The target is a bacterial acyl carrier protein, a small, acidic protein that holds growing acyl chains during biosynthesis. The binder is a nanobody, numbered sequentially along its chain rather than by an antibody scheme.

Target: MSAVDAPASRLTPPVSERVRKIIASVIEVEIERVTDDAYLGVDLGADVLDQVELEVEIEDEFDVRFADDEFEIKRQTRVCDVIAQVQRKLAEGR

Starting nanobody: DVQLVESGGGLVQPGGSLRLSCAASESIAGINKLAWYRQGPGEQRELVAVIFSDGSTGYADSVKGRFTISRDNAKNMVYLLMSNLRPEDTAVYYCNRVNYEPWGQGTQVTVSS

Predicted structure:
């Protein structure tokens, strides 16, 4: 079960890695700061505009559409909470 | 379906003010997120301000304290009040729903000494 046993099967990074990269890009912080337990607001400095941009970028990356109030980012939202919302949406087959 | 038409742009001196208007062809009362974007020469379109149906707002750092977004659901209007304008605010300004296309023609704002 080494990486060489799965030719081309490793073309897509895990959902968590893809979400963390989007968070780092939108908020403009180093990827190393985007840890699972980091709060988007107080730890990473996300504001209301970042909240809107994160939703859009995630929809584009994963080819999903969130309903108007489905994807929520609050002061105490952690990186892991964002990842869980995306994983839940993908499990719905969207 | 909903068409949004921008107006109110023009040529203004640095330090001046303008109010942009956005007229919707249909009711905006059911639209949660309405926004102003801008695109400067040779730049990508960027989100400048957003207003939610509950009245909460968000702004790009470059315009905080100088720009105010508002909405009037009864008149189907969205506004952007721009004050203390700077040359770097020069752009075509667009009003749209977040995550929707197509874009309107925009309204040109030019801040020049």
């Amino acid at each position: 079960m080494s990486a060489v046993d799965a030719p081309a099967s490793r073309l897509t990074p895990p959902v968590s890695e893809r979400v963390r990269k989007i968070i780092a890009s939108v908020i403009e912080v180093e990827i190393e700061r985007v840890t699972d337990d980091a709060y988007l607001g107080v730890d990473l400095g996300a504001d209301v505009l970042d909240q809107v941009e994160l939703e859009v970028e995630i929809e584009d990356e994963f080819d999903v559409r969130f309903a108007d109030d489905e994807f929520e980012i609050k002061r105490q939202t952690r990186v892991c909470d964002v990842i869980a919302q995306v994983q839940r949406k993908l499990a719905e087959g969207r | 379906d909903v068409q949004l038409v921008e107006s109110g742009g023009g040529l203004v001196q640095p330090g001046g003010s303008l109010r942009l208007s956005c007229a919707a062809s249909e009711s905006i009362a059911g639209i949660n997120k309405l926004a102003w974007y801008r695109q400067g020469p040779g730049e990508q379109r960027e989100l400048v301000a957003v207003i939610f149906s509950d009245g909460s707002t968000g702004y790009a750092d470059s315009v905080k304290g100088r720009f105010t977004i508002s909405r009037d659901n009864a008149k189907n209007m969205v506004y952007l009040l721009m004050s203390n304008l700077r040359p770097e605010d020069t752009a075509v300004y667009y009003c749209n729903r977040v995550n929707y296309e197509p874009w309107g023609q925009g309204t040109q704002v030019t801040v020049s000494s």

All structures and outcomes here are in silico predictions, computed rather than measured.

The nanobody sits against a target helix where hydrophobic V48, L49, V52 and V56 lie among acidic residues. Its framework L47 rests on L49 and V52, while in CDR2, V50 meets V52 and F52 meets V48. In CDR3, V98 also leans on V52, and N99 lies against V56 and hydrogen-bonds to E59.

Charges surround this patch. The binder's K33, in CDR1, forms salt bridges with E55 and D68 and a hydrogen bond to the D68 backbone. Framework K64 pairs with the target's D47, which also has the binder's like-charged D61 nearby.

This design is the first baseline, the best so far against which each new design is compared. Replacements always refer to the nanobody.

## G58→Q

G58, in CDR2, only grazes the target's V48 and L49. What happens when it becomes a polar glutamine?

Prediction: The design comes out far behind, and the nanobody can no longer be placed reliably on the target. Glycine may leave room that a side chain would crowd, or allow a backbone shape that CDR2 needs.

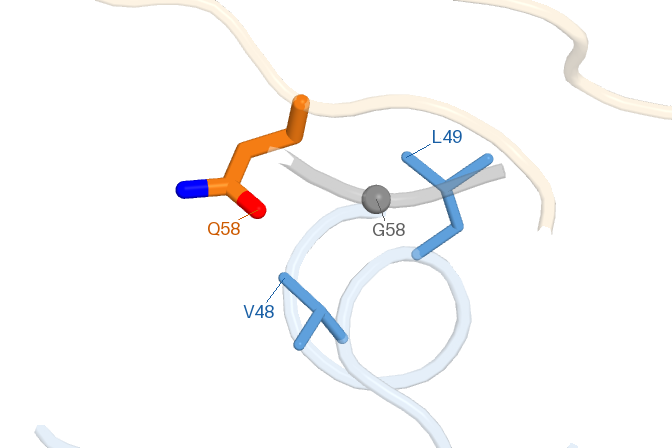
G58→Q near the target's V48 and L49, with the old side chain gray, the new one orange and target residues blue. Only one of the repeated predictions is pictured each time, with dashes for its possible hydrogen bonds; the discussion ignores those that don't recur across predictions.

## N99→H

N99, in CDR3, touches the target's V56 and hydrogen-bonds to E59. How does a histidine ring do here?

Prediction: The modelled interface improves greatly, and this design becomes the baseline. H99 lies against V56, E59 and R65 and hydrogen-bonds to both E59 and D60. The ring probably suits this mixed site because it offers a flat surface together with nitrogens that can bond to carboxylates.

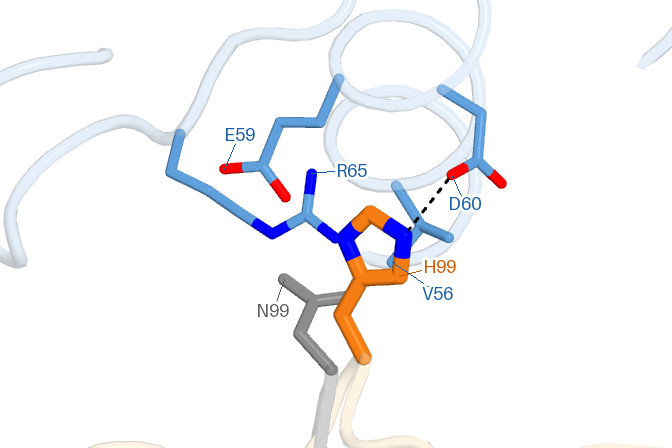
N99→H with the target's V56, E59, D60 and R65.

## H99→Q

H99 now spans the target's V56, E59, D60 and R65. Can glutamine, with similar reach, take its place?

Prediction: The nanobody is predicted to bind more weakly. Q99 keeps contact only with R65, and the hydrogen bonds are gone. With both asparagine and glutamine trailing histidine, the ring's shape seems to matter beyond polarity alone.

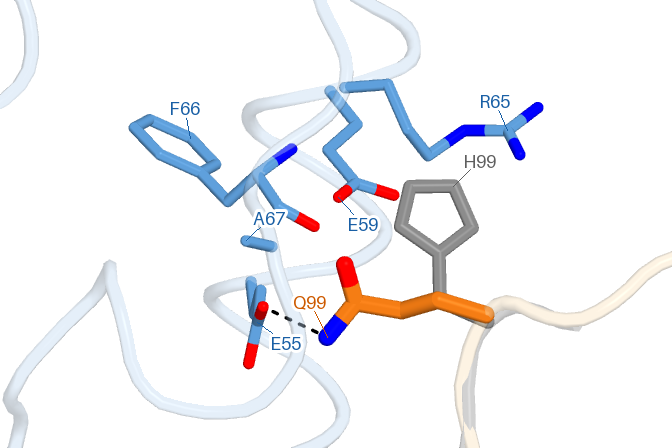
H99→Q, with the old binder laid onto the new pose, beside the target's E55, E59, R65, F66 and A67.

## I31→L

I31, in CDR1, has no lasting contact with the target. Does its isomer leucine make a difference?

Prediction: The two designs finish about level, and the baseline stays. L31 merely brushes the target's D68, and a hydrophobic side chain presumably has little to offer that acid.

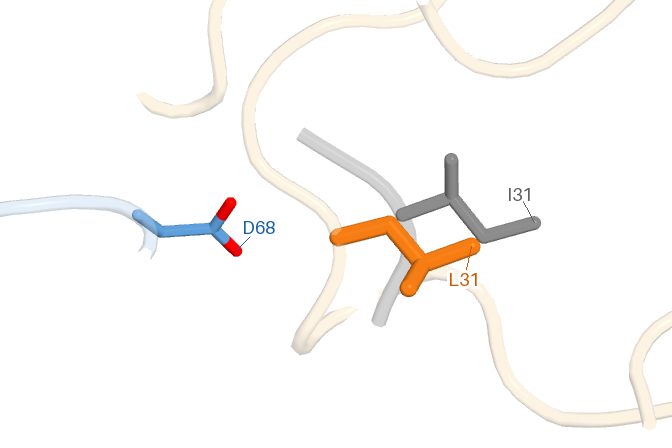
I31→L near the target's D68.

## K33→H

In the current baseline, K33 makes only light contact with the target's V52 and E55. What does histidine do in this part of CDR1?

Prediction: The modelled interface deteriorates sharply. H33 skims the same residues, and the binder's R97 gains a salt bridge with D68, so the contacts don't explain the drop. Losing a long, positively charged side chain beside an acidic surface is a plausible cause.

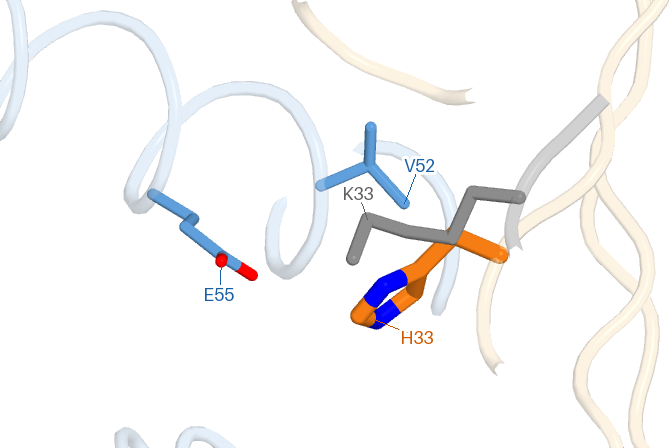
K33→H with the target's V52 and E55.

## G58→H

Back in CDR2, G58 sits at the fringe of the target's V48 and L49. How does histidine fare there?

Prediction: This design falls behind the baseline. H58 does settle against V48, but the binder's V50 loses its contact with V52. The added bulk may nudge CDR2 away from the helix.

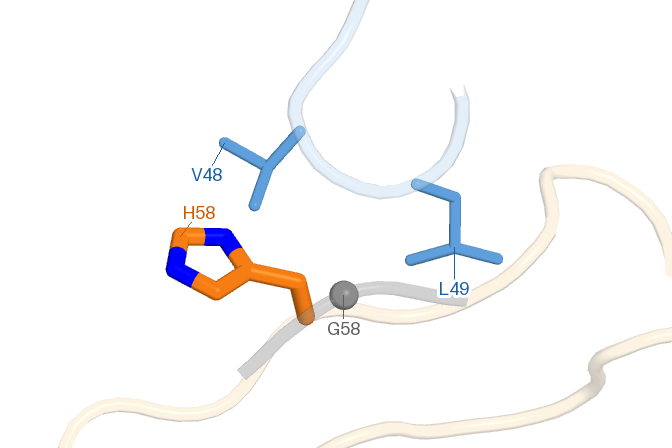
G58→H beside the target's V48 and L49.

## K33→P

K33 lightly touches the target's V52 and E55. What follows from a compact, rigid proline?

Prediction: Binding is expected to be weaker. P33 has no steady contact with the target, although the binder's N32 backbone now hydrogen-bonds to D68 and R97 forms a salt bridge with it. Like histidine, proline lacks lysine's reach and dependable charge, which may be the shared problem.

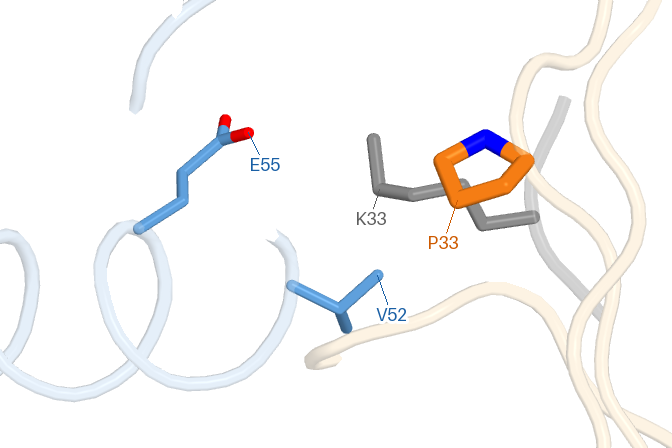
K33→P with the target's V52 and E55.

## T57→A

T57, in CDR2, just brushes the target's V48. What if it is trimmed to alanine?

Prediction: There is no real change, and the replacement is not kept. A57 brushes V48 in the same way, while the binder's N32 gains a backbone hydrogen bond to D68. Threonine's hydroxyl and extra methyl appear to contribute little.

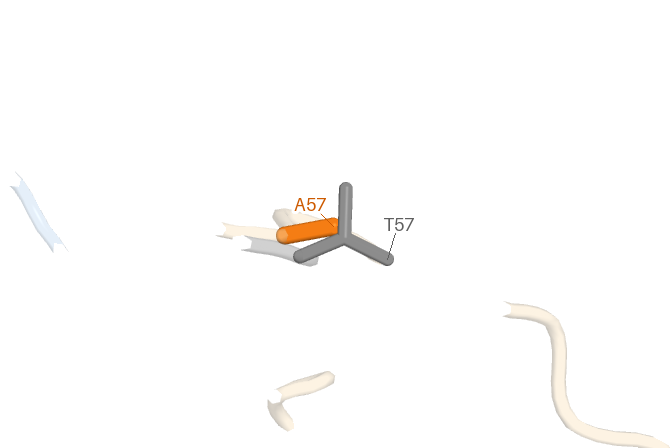
T57→A, with no target residue close enough to be drawn.

## V50→Y

V50, in CDR2, rests on the target's V52. How does the site respond to a large aromatic tyrosine?

Prediction: The design lands far behind, with no trustworthy placement on the target. Valine against valine is probably a close fit that leaves no room for a ring.

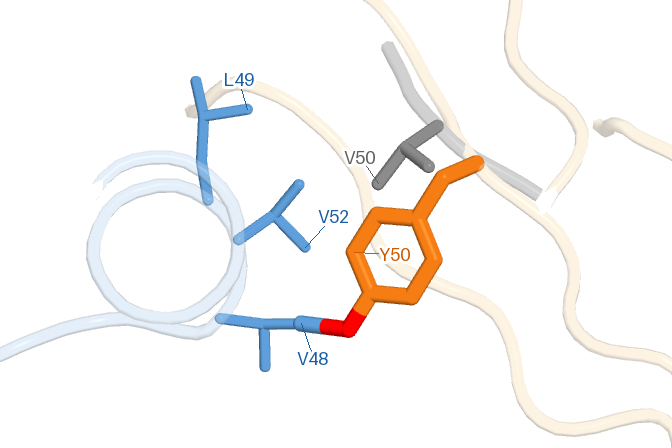
V50→Y with the target's V48, L49 and V52.

## G58→F

The target residues that G58 grazes, V48 and L49, are both hydrophobic. What about a hydrophobic phenylalanine?

Prediction: The modelled interface deteriorates badly, and the position of the nanobody becomes uncertain. Matching the neighbours' chemistry does not help, which suggests that space or backbone shape is the constraint.

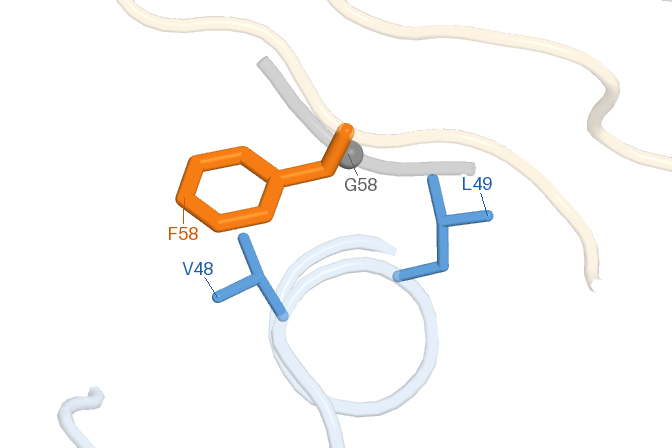
G58→F near the target's V48 and L49.

## F52→L

The binder's F52, in CDR2, lies against the target's V48. What comes of exchanging its ring for leucine?

Prediction: The design is predicted to bind more tightly and becomes the baseline. L52 keeps the V48 contact. Elsewhere, the binder's K33 settles on V52, V50 reaches L49, and the N32 backbone hydrogen-bonds to D68. Binder L47 lets go of V52, and D61 is no longer close to the like-charged D47. The less bulky side chain may let the whole nanobody sit a little differently.

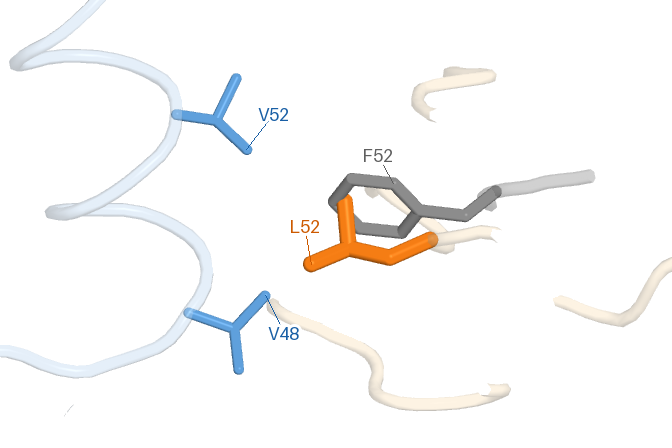
F52→L with the target's V48 and V52.

## G55→Y

G55 is another CDR2 glycine, with no steady target contact. Does a tyrosine here alter anything?

Prediction: The result is much the same, so the baseline stands. Y55 also stays clear of the target, which probably explains why its bulk is tolerated. The binder's K33 gains a salt bridge with D68, while H99 loses a hydrogen bond it makes to R65 in the baseline.

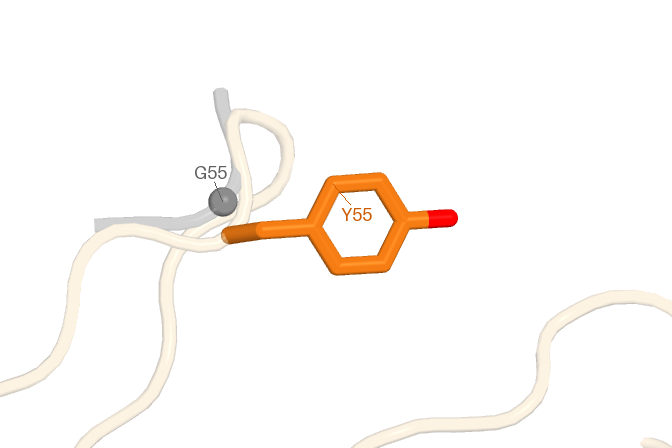
G55→Y, with no target residue near enough to be shown.

## L52→T

L52 leans on the target's V48. How does a smaller, more polar threonine compare?

Prediction: It comes out behind. T52 makes no lasting contact with the target, so it is likely too short to reach a partner.

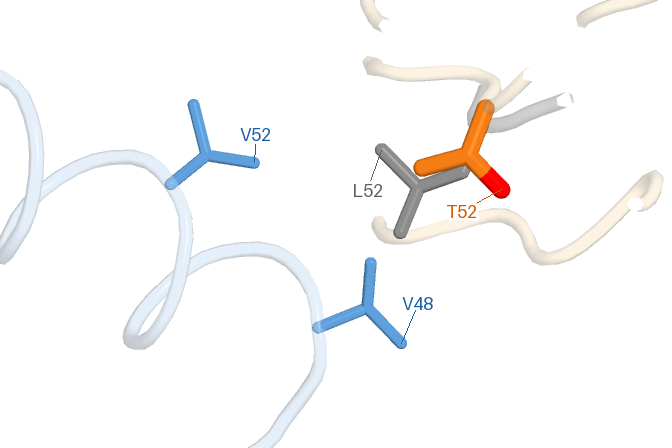
L52→T with the target's V48 and V52.

## V98→G

V98, in CDR3, sits against the target's V52. What happens with no side chain at all?

Prediction: Modelled binding is far weaker. G98 has no steady contact, the binder's N32 comes away from D68, and H99 no longer lies against E59. New contacts from binder L47 to V52 and from Y100 to R65 do not compensate. Valine seems both to cover the hydrophobic patch and to steady its neighbours.

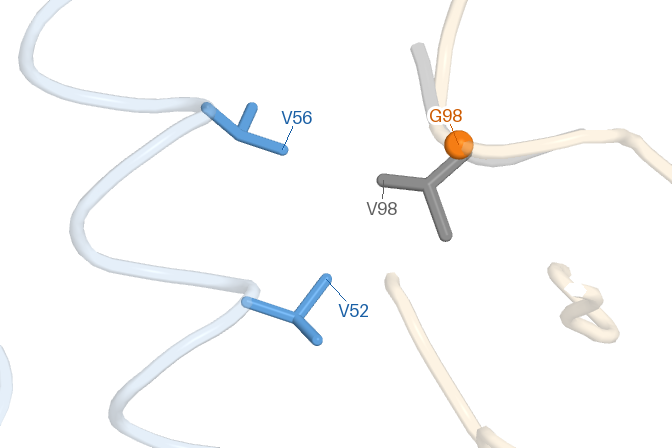
V98→G with the target's V52 and V56.

## V98→S

Serine keeps a small, polar side chain where V98 meets the target's V52. How does that design do?

Prediction: It too ends up far behind. S98 makes no stable contact, H99 loses R65, and N32 no longer rests on D68. The binder's L47, V50 and Y100 pick up V52, V48 and E59 respectively, without making up the loss. Together with glycine, this points to a need for hydrophobic bulk at position 98.

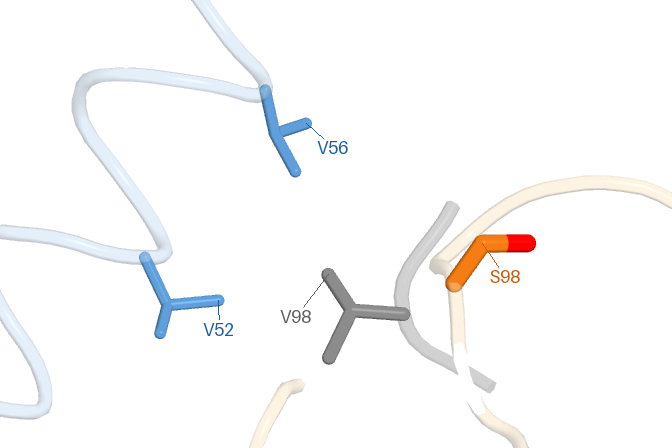
V98→S with the target's V52 and V56.

## G58→K

G58 skims the target's V48 and L49, just along the chain from acidic D47. What does a positively charged lysine bring?

Prediction: The modelled interface deteriorates severely, and no reliable binding arrangement emerges. Amide, aromatic and basic side chains have all trailed glycine here, consistent with a tight space or a backbone that depends on it.

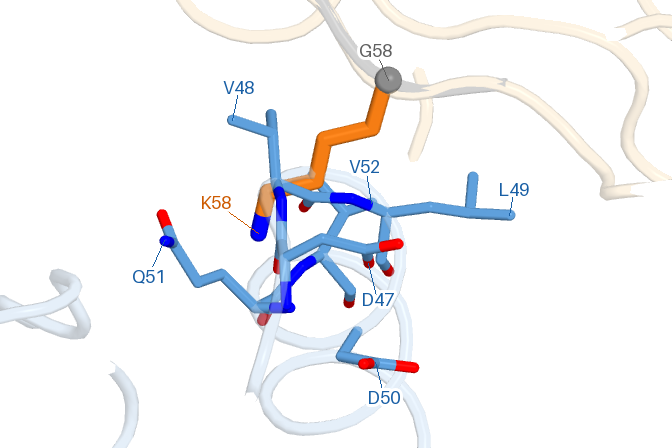
G58→K, with the variant laid onto the earlier design's pose, beside the target's D47, V48, L49, D50, Q51 and V52.

## G30→D/N32→H/L52→R/T57→A

In CDR1, G30 grazes the target's D68, while N32 rests on it and hydrogen-bonds to it through the backbone. In CDR2, L52 lies against V48 and T57 brushes it. What do these four replacements do together?

Prediction: The design comes out ahead and becomes the baseline. R52 gives up V48 to form a salt bridge with E72 and hydrogen bonds to Q51 and the I73 backbone. H32 lies against D68 and E72 and hydrogen-bonds to E72. D30 has no steady contact, and A57 still brushes V48. Elsewhere, the binder's K33 forms a salt bridge with D68, L47 meets E53, and D61 is again near D47.

Reaching the acidic loop around E72 is a plausible reason for the gain, but no single replacement can be credited. Only T57→A was tried alone, on an earlier baseline, where it made little difference.

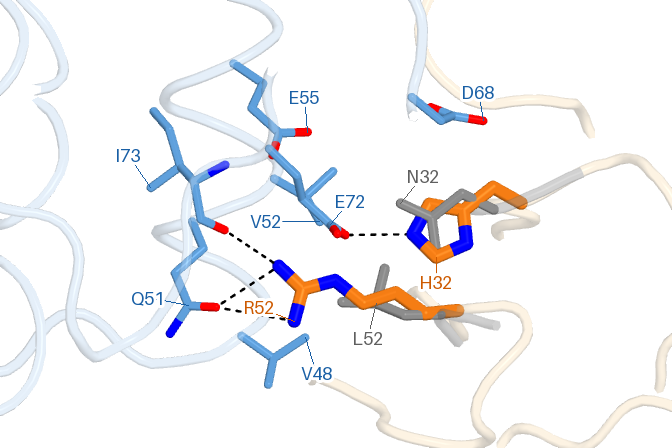
L52→R and N32→H with the target's V48, Q51, V52, E55, D68, E72 and I73.

## The resulting nanobody

That last design is the best overall, carrying G30→D/N32→H/F52→R/T57→A/N99→H relative to the start. It is predicted to bind far more tightly than the starting nanobody, and its interface is modelled with confidence.

Final nanobody: DVQLVESGGGLVQPGGSLRLSCAASESIADIHKLAWYRQGPGEQRELVAVIRSDGSAGYADSVKGRFTISRDNAKNMVYLLMSNLRPEDTAVYYCNRVHYEPWGQGTQVTVSS

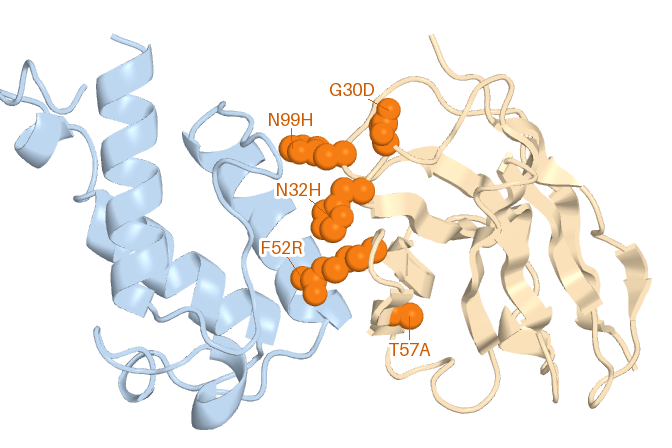
The whole final complex, with the target pale blue, the binder pale orange and side chains that differ from the start as orange spheres.

## What this target wants

The predictions favor a snug hydrophobic centre, with the binder's V50 and V98 on the target's V52, and L47 and V50 on L49. Valine suits both 50 and 98: tyrosine at the first, or glycine or serine at the second, carries a large predicted cost.

Around that centre, they favor basic and hydrogen-bonding side chains facing the target's acids. Histidine at 99 does better than either amide, reaching V56, E59, D60 and R65. Lysine at 33 pairs with E55 and D68, and neither histidine nor proline substitutes for it. K64 pairs with D47, though it was never varied.

Position 52 appears to need enough length to find a partner, whether leucine on V48 or arginine reaching Q51, E72 and I73. Arginine there and histidine at 32 are supported only as part of a combined change.

The replacements tried singly at 31, 55 and 57 matter little. Position 58, despite its faint contacts, is different: the predictions favor keeping glycine and avoiding large side chains, whatever their chemistry.